# A nanobody against a DUF2249 domain from Mycobacteriaceae

The surface this nanobody covers is one face of a helix, together with a neighbouring strand and the loops around it. It belongs to a DUF2249 domain-containing protein from Mycobacteriaceae, and it mixes nonpolar patches with charged side chains.

Target sequence: MFMTLFDDPHAIDDTDEFDVRQIPKSQRHPMIFARFDALAAGESFVLVNSHDPIHLREEFARDRPGAYEWRYLEGSQSDRLWRIRIVRITEGDLLGLL

Starting nanobody: QVQLVESGGGLVQAGGSLRLSCAASGNIGSNRFMGWYRQTPGSQRELVATIFVNERRPAGNTNYVDSVKGRFTISGDNAKNTVYLQMSSLKPEDTAVYYCNLLRLGSRGGENDNYWGQGTQVTVSS

In silico complex, binder last:
């Protein structure tokens, strides 16, 4: 099998892309958190967005501290393409402590 | 490759209730959002409610547009691959064509696949 992201240490698996560019802006963040909260510990997804989701990153830091890893895979303002891997950490029991 | 069959629309007086159903078949994927959008003539489709469905976790996370919170409830039956929208305390401004939507989350390098039902008319008379 050939993967276009072979150099990515968090290589994409079969079910992990979530492209929000066609989702109304006001609904993106609630749906992204719904996707994240459905992950088991150690699972991840790749968020695909048209801009750097700085406010979403701030929400994760505020609302899910210590529960995730955030890794930019690709970011281009001129191409309007940003791809971020968001990983649910194996210490996911922190959701019960938050 | 995905088929969505909607039912449950119709005419109802303000304050009444309706229940929409949407049955999905075909290659619907392990991870998906299902839900409802609505549209009036001359407007874009508006998201109404969604539920995230994972094959392993039948109780899904839900999301609603503010104008329907407390009045509409989305739920799912994974055994039937069906979602329901229970609409209560209906108002004339809820009048629209309601479309079932299935967003099958993509795999490596791909976009999500987005599927729509044919639409069902909901009309709320004052």
């Amino acid at each position: 099998m050939f993967m276009t992201l072979f150099d990515d240490p968090h290589a994409i698996d079969d079910t992990d892309e979530f492209d929000v560019r066609q989702i109304p802006k006001s609904q993106r963040h609630p749906m992204i958190f719904a996707r994240f909260d459905a992950l088991a510990a150690g699972e991840s997804f790749v968020l695909v967005n048209s801009h750097d989701p700085i406010h979403l990153r701030e929400e994760f830091a505020r609302d899910r501290p210590g529960a995730y890893e955030w890794r930019y895979l690709e970011g281009s303002q001129s191409d309007r393409l940003w791809r971020i891997r968001i990983v649910r950490i194996t210490e996911g029991d922190l959701l019960g402590l938050l | 490759q995905v088929q969505l069959v909607e039912s449950g629309g119709g005419l109802v007086q303000a304050g009444g209730s309706l229940r929409l159903s949407c049955a999905a078949s075909g290659n619907i994927g392990s991870n998906r959002f299902m839900g409802w959008y609505r549209q009036t003539p001359g407007s874009q489709r508006e998201l109404v409610a969604t539920i995230f469905v994972n094959e392993r976790r039948p109780a899904g996370n839900t999301n609603y547009v503010d104008s329907v919170k407390g009045r509409f409830t989305i739920s799912g039956d994974n055994a039937k691959n069906t979602v329901y929208l229970q609409m209560s305390s209906l108002k004339p401004e809820d009048t629209a064509v309601y479309y079932c939507n299935l967003l099958r989350l993509g795999s490596r390098g791909g976009e999500n696949d987005n599927y729509w039902g044919q639409g069902t008319q909901v009309t709320v008379s004052s």

Every structure and binding effect here is predicted from modelled interfaces, not measured. Numbering runs sequentially along each chain and follows no antibody scheme. All mutations are in the binder, and each is compared with the baseline, meaning the best design so far.

## Trial 1: glycine 106 to alanine

Modelling glycine 106 to alanine suggests poorer binding to the target. In the baseline, this CDR3 glycine makes a backbone-to-backbone hydrogen bond with target Glu17, whereas the variant has no reliable pose. Glycine allows close approaches and unusual backbone angles, and an added methyl group may interfere with either.

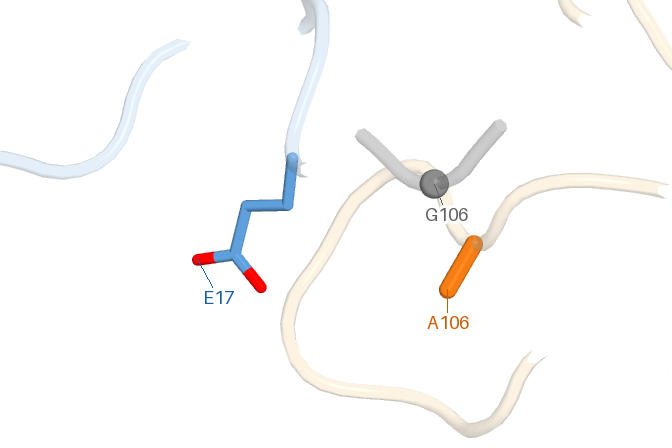
Glycine 106 to alanine beside target Glu17, with the old side chain gray, the new one orange and target residues blue in these close-ups. These views use one predicted model apiece and draw its polar contacts as dashes; the text follows the consensus of the predictions, so the two can differ.

## Trial 2: phenylalanine 33 to isoleucine

Phenylalanine 33 to isoleucine is predicted to be strongly detrimental to binding. This CDR1 ring rests against target Phe18, Met31 and Ala34, spanning strand and helix. With isoleucine, the complex cannot be modelled with confidence. A shorter, branched side chain is still hydrophobic, but probably cannot replace the flat face of the ring.

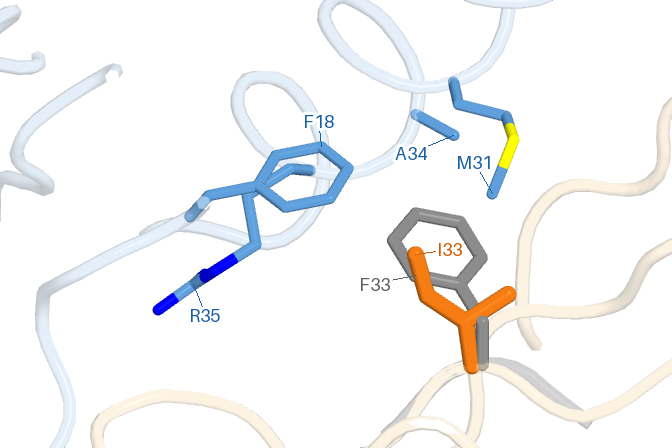
Phenylalanine 33 to isoleucine, laid onto the earlier design's pose, with target Phe18, Met31, Ala34 and Arg35.

## Trial 3: phenylalanine 52 to tyrosine

Relative to the baseline, phenylalanine 52 to tyrosine lowers predicted affinity. The CDR2 phenylalanine lies against Arg35 and Ala38 on the target helix, while the variant's placement is uncertain. The added hydroxyl may lack room or a polar partner.

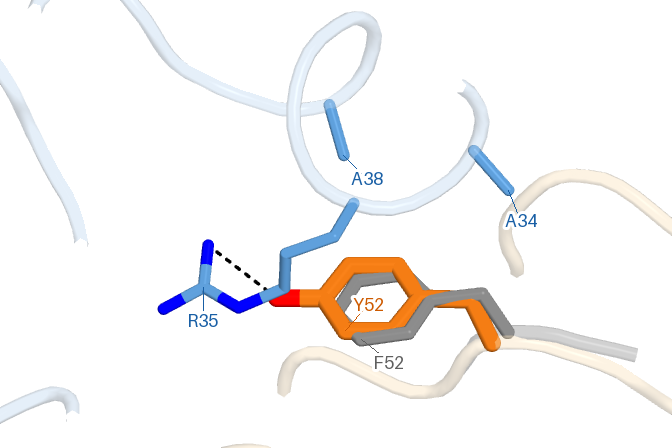
Phenylalanine 52 to tyrosine near target Ala34, Arg35 and Ala38.

## Trial 4: leucine 105 to lysine

Versus the baseline, the leucine 105 to lysine variant is predicted to be much the weaker binder. The CDR3 leucine contacts target Phe18 and Arg35, and no dependable pose emerges with lysine. A positive charge is plausibly unwelcome between an aromatic ring and an arginine, despite the acidic residues nearby.

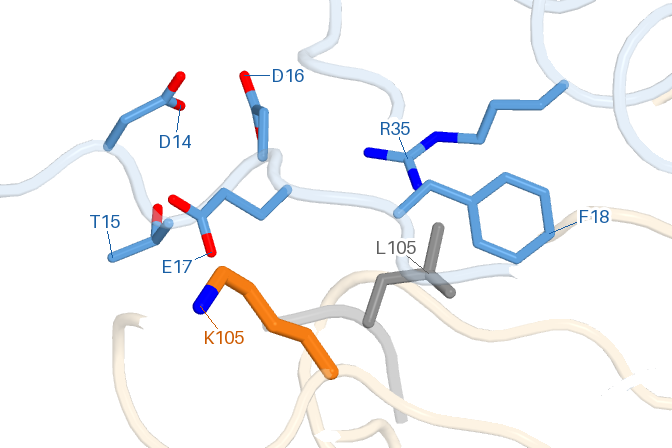
Leucine 105 to lysine with target Asp14, Thr15, Asp16, Glu17, Phe18 and Arg35.

## Trial 5: threonine 50 to phenylalanine

Modelling threonine 50 to phenylalanine suggests better binding. The CDR2 threonine only grazes target Met31, whereas the ring reaches Pro30, Met31 and Ala34. Binder Asn63 gives up its contact with Pro30, but covering this nonpolar stretch of helix seems to more than compensate. Phe50 is carried forward in the new baseline.

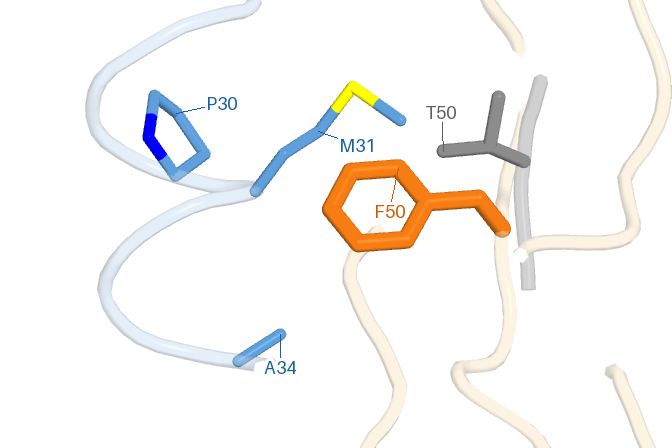
Threonine 50 to phenylalanine beside target Pro30, Met31 and Ala34.

## Trial 6: phenylalanine 33 to tryptophan

For binding, phenylalanine 33 to tryptophan is predicted to be highly detrimental. In the present baseline, binder Phe33 sits against target Phe18 and Met31, but the tryptophan variant finds no convincing placement. Aromatic character is apparently not enough, and the indole may be too bulky here.

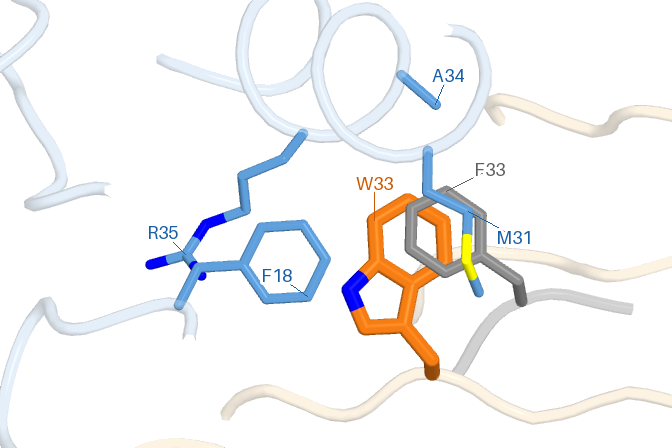
Phenylalanine 33 to tryptophan with target Phe18, Met31, Ala34 and Arg35.

## Trial 7: asparagine 31 to threonine

Against the baseline, asparagine 31 to threonine reduces computed affinity. The CDR1 asparagine just brushes target Arg35, and threonine makes no consistent target contact. So marginal a contact is a thin explanation, and the asparagine may also help shape its loop.

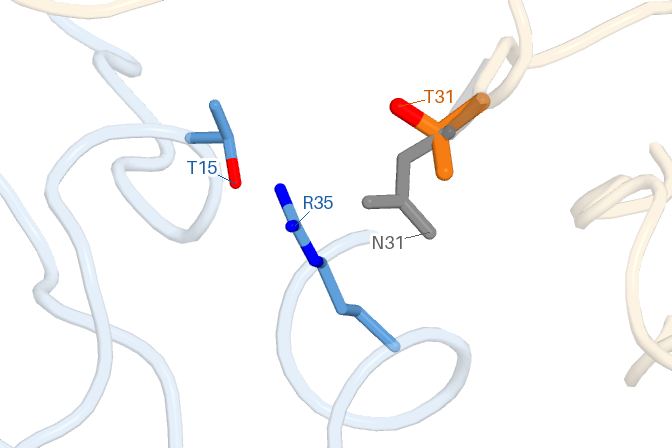
Asparagine 31 to threonine near target Thr15 and Arg35.

## Trial 8: asparagine 31 to proline

The asparagine 31 to proline variant is modelled as a weaker binder than the baseline. Proline keeps the glancing contact with target Arg35, and binder Leu105 now packs against that arginine. However, binder Asn61 loses target Asp37, and binder Leu103 loses target Ile23. Proline's constrained backbone may disturb how the nanobody sits.

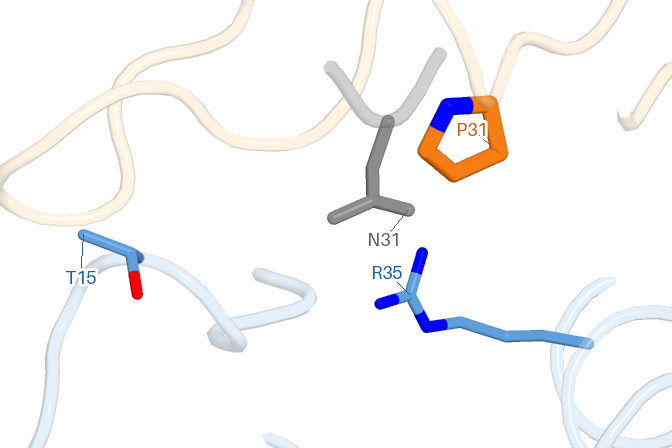
Asparagine 31 to proline near target Thr15 and Arg35.

## Trial 9: leucine 103 to arginine

Modelling leucine 103 to arginine suggests essentially unchanged binding. Both side chains at this CDR3 position contact target Ile23. Arginine's aliphatic stem can probably stand in for leucine while its charge stays solvated. The baseline keeps Leu103.

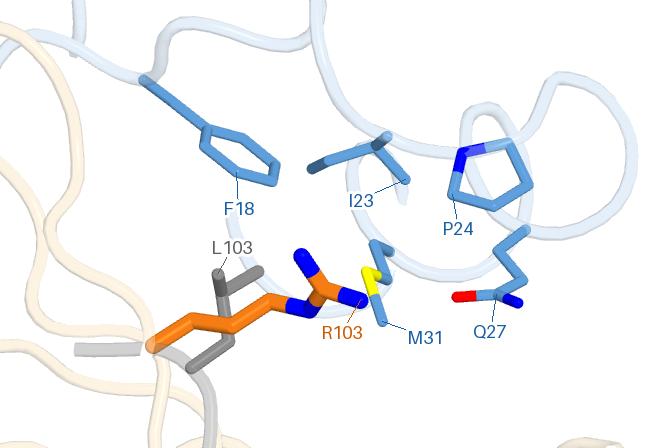
Leucine 103 to arginine with target Phe18, Ile23, Pro24, Gln27 and Met31.

## Trial 10: phenylalanine 33 to isoleucine, with Phe50 present

On this baseline, phenylalanine 33 to isoleucine is again predicted to be severely detrimental. Where the ring meets target Phe18 and Met31, isoleucine leaves the complex without a trustworthy pose. Binder Phe50 also contacts Met31, but apparently cannot make up for the missing ring.

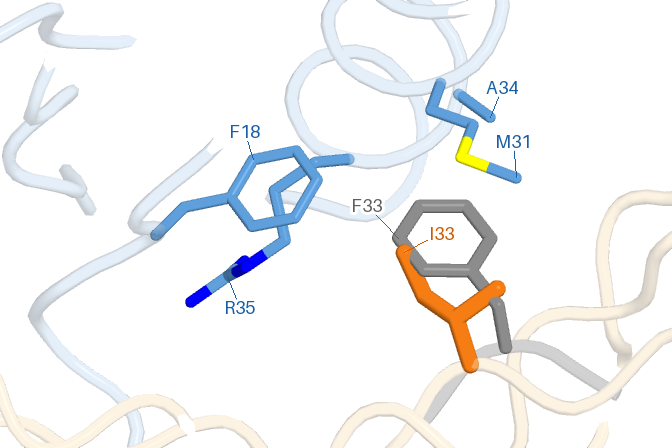
Phenylalanine 33 to isoleucine with target Phe18, Met31, Ala34 and Arg35.

## Trial 11: phenylalanine 50 to tyrosine

Compared with the baseline, phenylalanine 50 to tyrosine lowers expected affinity. Phenylalanine covers target Pro30, Met31 and Ala34, while tyrosine keeps only Met31, although binder Phe33 picks up Ala34. Accommodating the hydroxyl probably draws the ring away from part of this nonpolar patch.

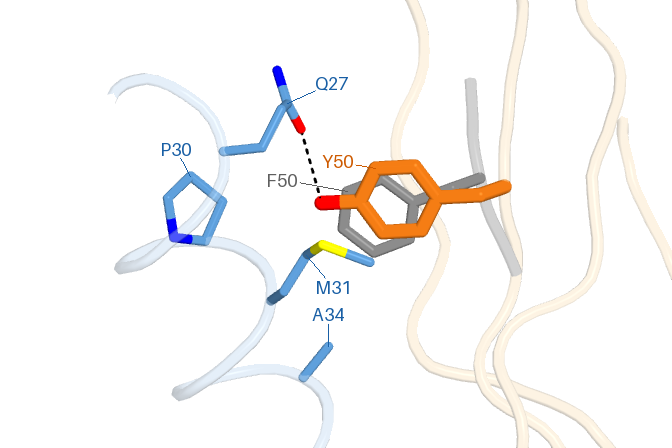
Phenylalanine 50 to tyrosine with target Gln27, Pro30, Met31 and Ala34.

## Trial 12: asparagine 31 to isoleucine

Versus the baseline, the asparagine 31 to isoleucine variant is predicted to be the weaker binder. Isoleucine grazes target Arg35 as asparagine does, and binder Leu105 gains a contact with that arginine, so the contacts do not explain the result. Threonine, proline and isoleucine all restrict the backbone more than asparagine, which may be the common thread.

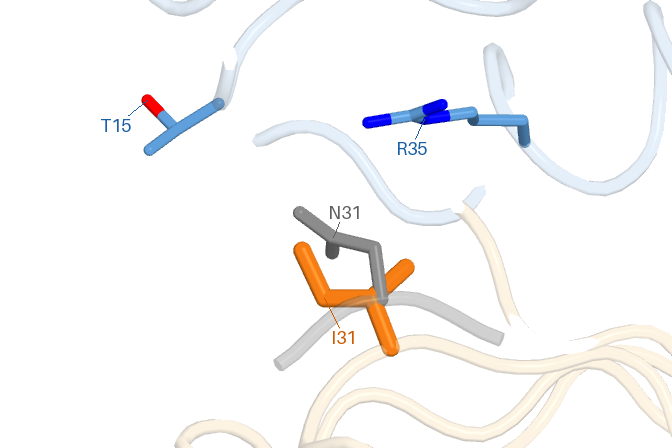
Asparagine 31 to isoleucine near target Thr15 and Arg35.

## Trial 13: phenylalanine 52 to leucine

Modelling phenylalanine 52 to leucine points to poorer binding. The ring packs against target Ala34, Arg35 and Ala38, which leucine only skims. Elsewhere in the binder, Phe33 gains target Ala34, Asn61 hydrogen-bonds to the Ala34 backbone, and Leu105 gains target Arg35. These additions seem not to repay the looser packing at position 52.

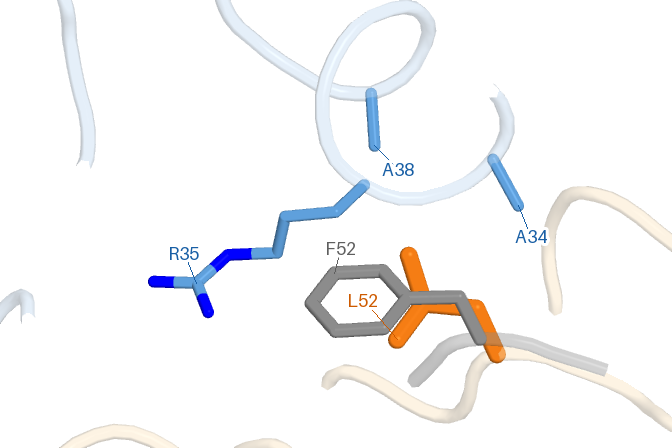
Phenylalanine 52 to leucine beside target Ala34, Arg35 and Ala38.

## Trial 14: phenylalanine 52 to tryptophan

For binding, phenylalanine 52 to tryptophan is computed to be detrimental. The indole still covers target Ala34, Arg35 and Ala38, but the pose shifts. Binder Arg57 trades its salt bridge with target Glu43 for packing against Ala38, and binder Asn61 loses target Ala34 and Asp37. Binder Leu47 gains target Pro30, and binder Asn101 hydrogen-bonds to target Gln27. The larger ring appears to fit only by forcing a less favorable arrangement.

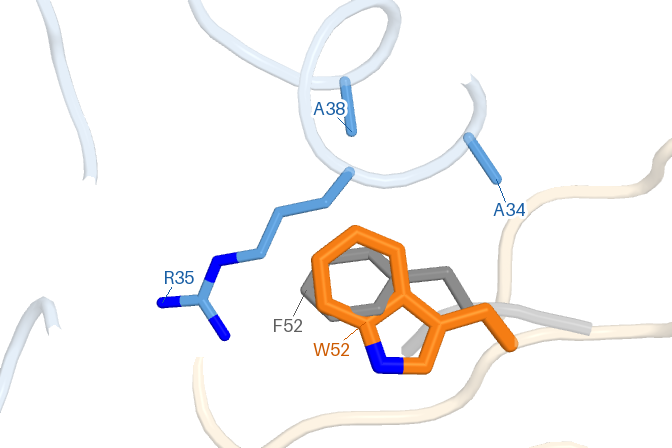
Phenylalanine 52 to tryptophan beside target Ala34, Arg35 and Ala38.

## Trial 15: phenylalanine 33 to glutamate

Relative to the baseline, phenylalanine 33 to glutamate sharply lowers predicted affinity. The ring contacts target Phe18 and Met31, whereas the glutamate variant cannot be placed reliably. The mutation removes the aromatic surface and presumably asks a carboxylate to shed water beside nonpolar neighbours.

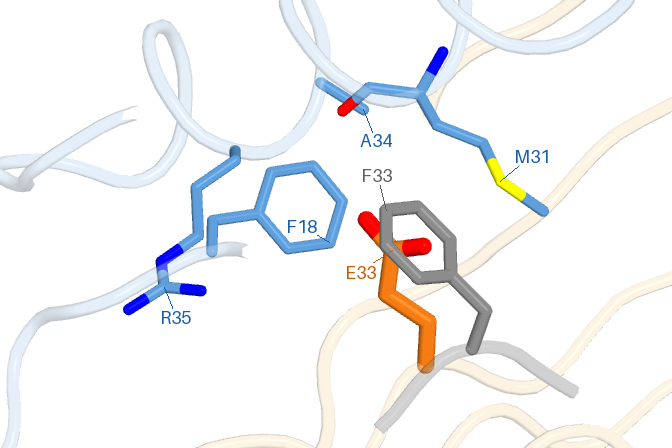
Phenylalanine 33 to glutamate with target Phe18, Met31, Ala34 and Arg35.

## Trial 16: phenylalanine 52 to asparagine

The phenylalanine 52 to asparagine variant is expected to be a far weaker binder than the baseline. The ring's packing against target Ala34, Arg35 and Ala38 gives way to an uncertain pose. Asparagine is both small and polar, which may be why it costs more than leucine, tyrosine or tryptophan does here.

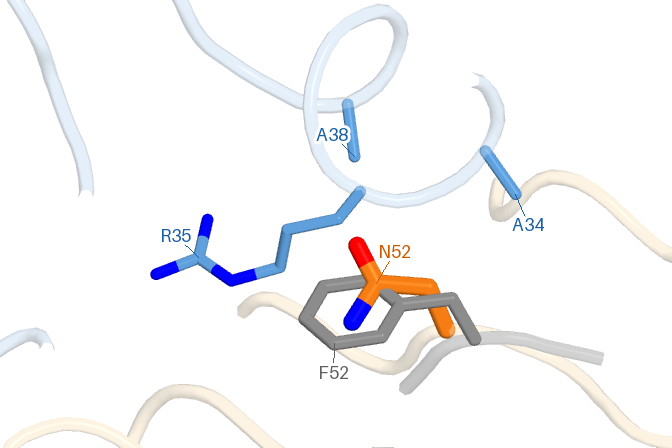
Phenylalanine 52 to asparagine near target Ala34, Arg35 and Ala38.

## Trial 17: isoleucine 28 to threonine

Modelling isoleucine 28 to threonine suggests better binding. Neither residue at this CDR1 position makes a lasting contact with the target, so the interface offers no explanation. An indirect effect on the loop is possible. Thr28 joins Phe50 in the baseline.

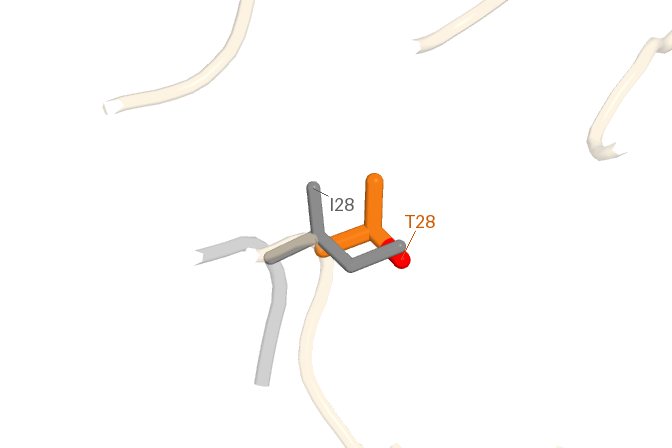
Isoleucine 28 to threonine, with no target residue close enough to be drawn.

## Trial 18: asparagine 112 to glutamine

For binding, asparagine 112 to glutamine is predicted to be beneficial. The CDR3 asparagine hydrogen-bonds to the backbone of target Asp19. Glutamine keeps that bond and also packs against Asp19, although binder Leu103 loses target Ile23. The extra methylene probably lets the side chain lie along the target while still presenting its amide. Gln112 is carried forward.

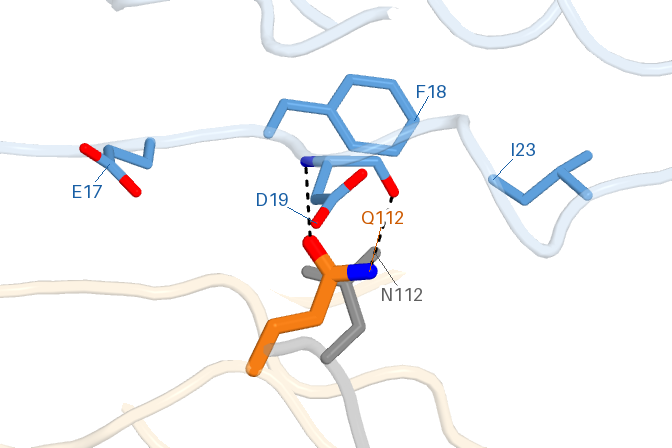
Asparagine 112 to glutamine with target Glu17, Phe18, Asp19 and Ile23.

## Trial 19: phenylalanine 33 to tyrosine

Against the baseline, phenylalanine 33 to tyrosine lowers modelled affinity. Tyrosine preserves the packing against target Phe18 and Met31 and adds a hydrogen bond to the Met31 backbone, so the contacts alone do not account for the loss. Burying the hydroxyl may cost more than the bond returns. The penalty is milder than for isoleucine, tryptophan or glutamate, consistent with a site that prefers phenylalanine's shape.

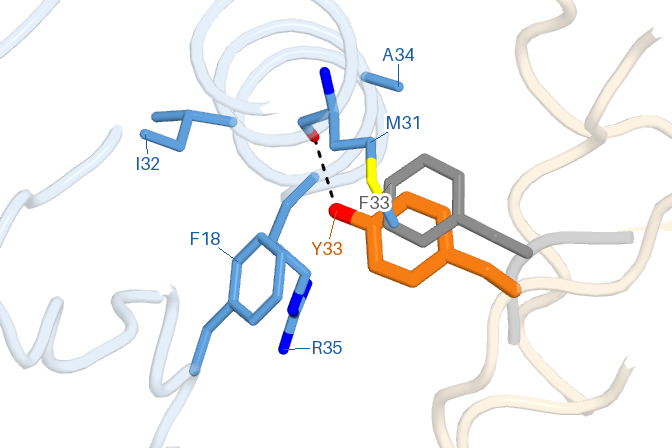
Phenylalanine 33 to tyrosine with target Phe18, Met31, Ile32, Ala34 and Arg35.

## The resulting design

The best design carries threonine 50 to phenylalanine, isoleucine 28 to threonine and asparagine 112 to glutamine. It is predicted to bind far better than the starting nanobody, and its interface is modelled with confidence.

Final nanobody: QVQLVESGGGLVQAGGSLRLSCAASGNTGSNRFMGWYRQTPGSQRELVAFIFVNERRPAGNTNYVDSVKGRFTISGDNAKNTVYLQMSSLKPEDTAVYYCNLLRLGSRGGEQDNYWGQGTQVTVSS

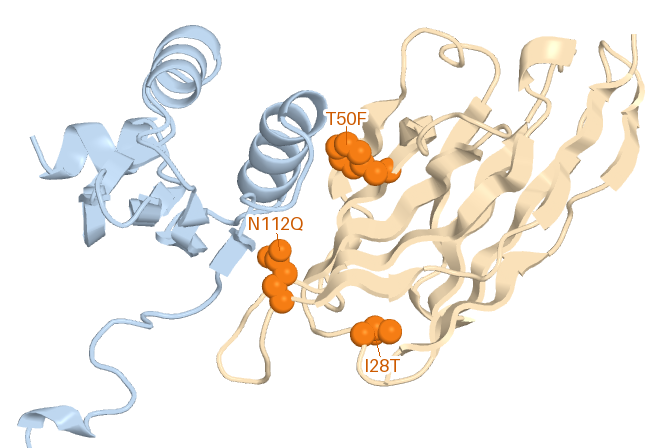
The whole final complex, with the target pale blue, the binder pale orange and the side chains that differ from the start shown as orange spheres.

## What this target wants from a binder

The predictions favor three binder phenylalanines along the target helix. Phe33 bridges to the strand by contacting target Met31 and Phe18, Phe50 covers Pro30, Met31 and Ala34, and Phe52 rests on Arg35 and Ala38. Tyrosine fares worse at all three positions, and at 33 and 52 so do both the larger and the smaller side chains tried.

Along the target strand, the models favor binder Leu105 against Phe18, Gly106 pairing with the Glu17 backbone, and Gln112 bonding to the Asp19 backbone. Other contacts complete the final model, though no mutation tests them directly: binder Arg57 forms a salt bridge with target Glu43, framework Tyr37 hydrogen-bonds to target Gln27, binder Leu47 packs against that glutamine, and binder Asn61 meets target Ala34.

At the binder's periphery, the predictions prefer asparagine at 31 and threonine at 28, for reasons the contacts leave unclear, and accept either leucine or arginine at 103. They argue against alanine at 106, and most strongly against isoleucine, tryptophan or glutamate at 33, asparagine at 52 and lysine at 105.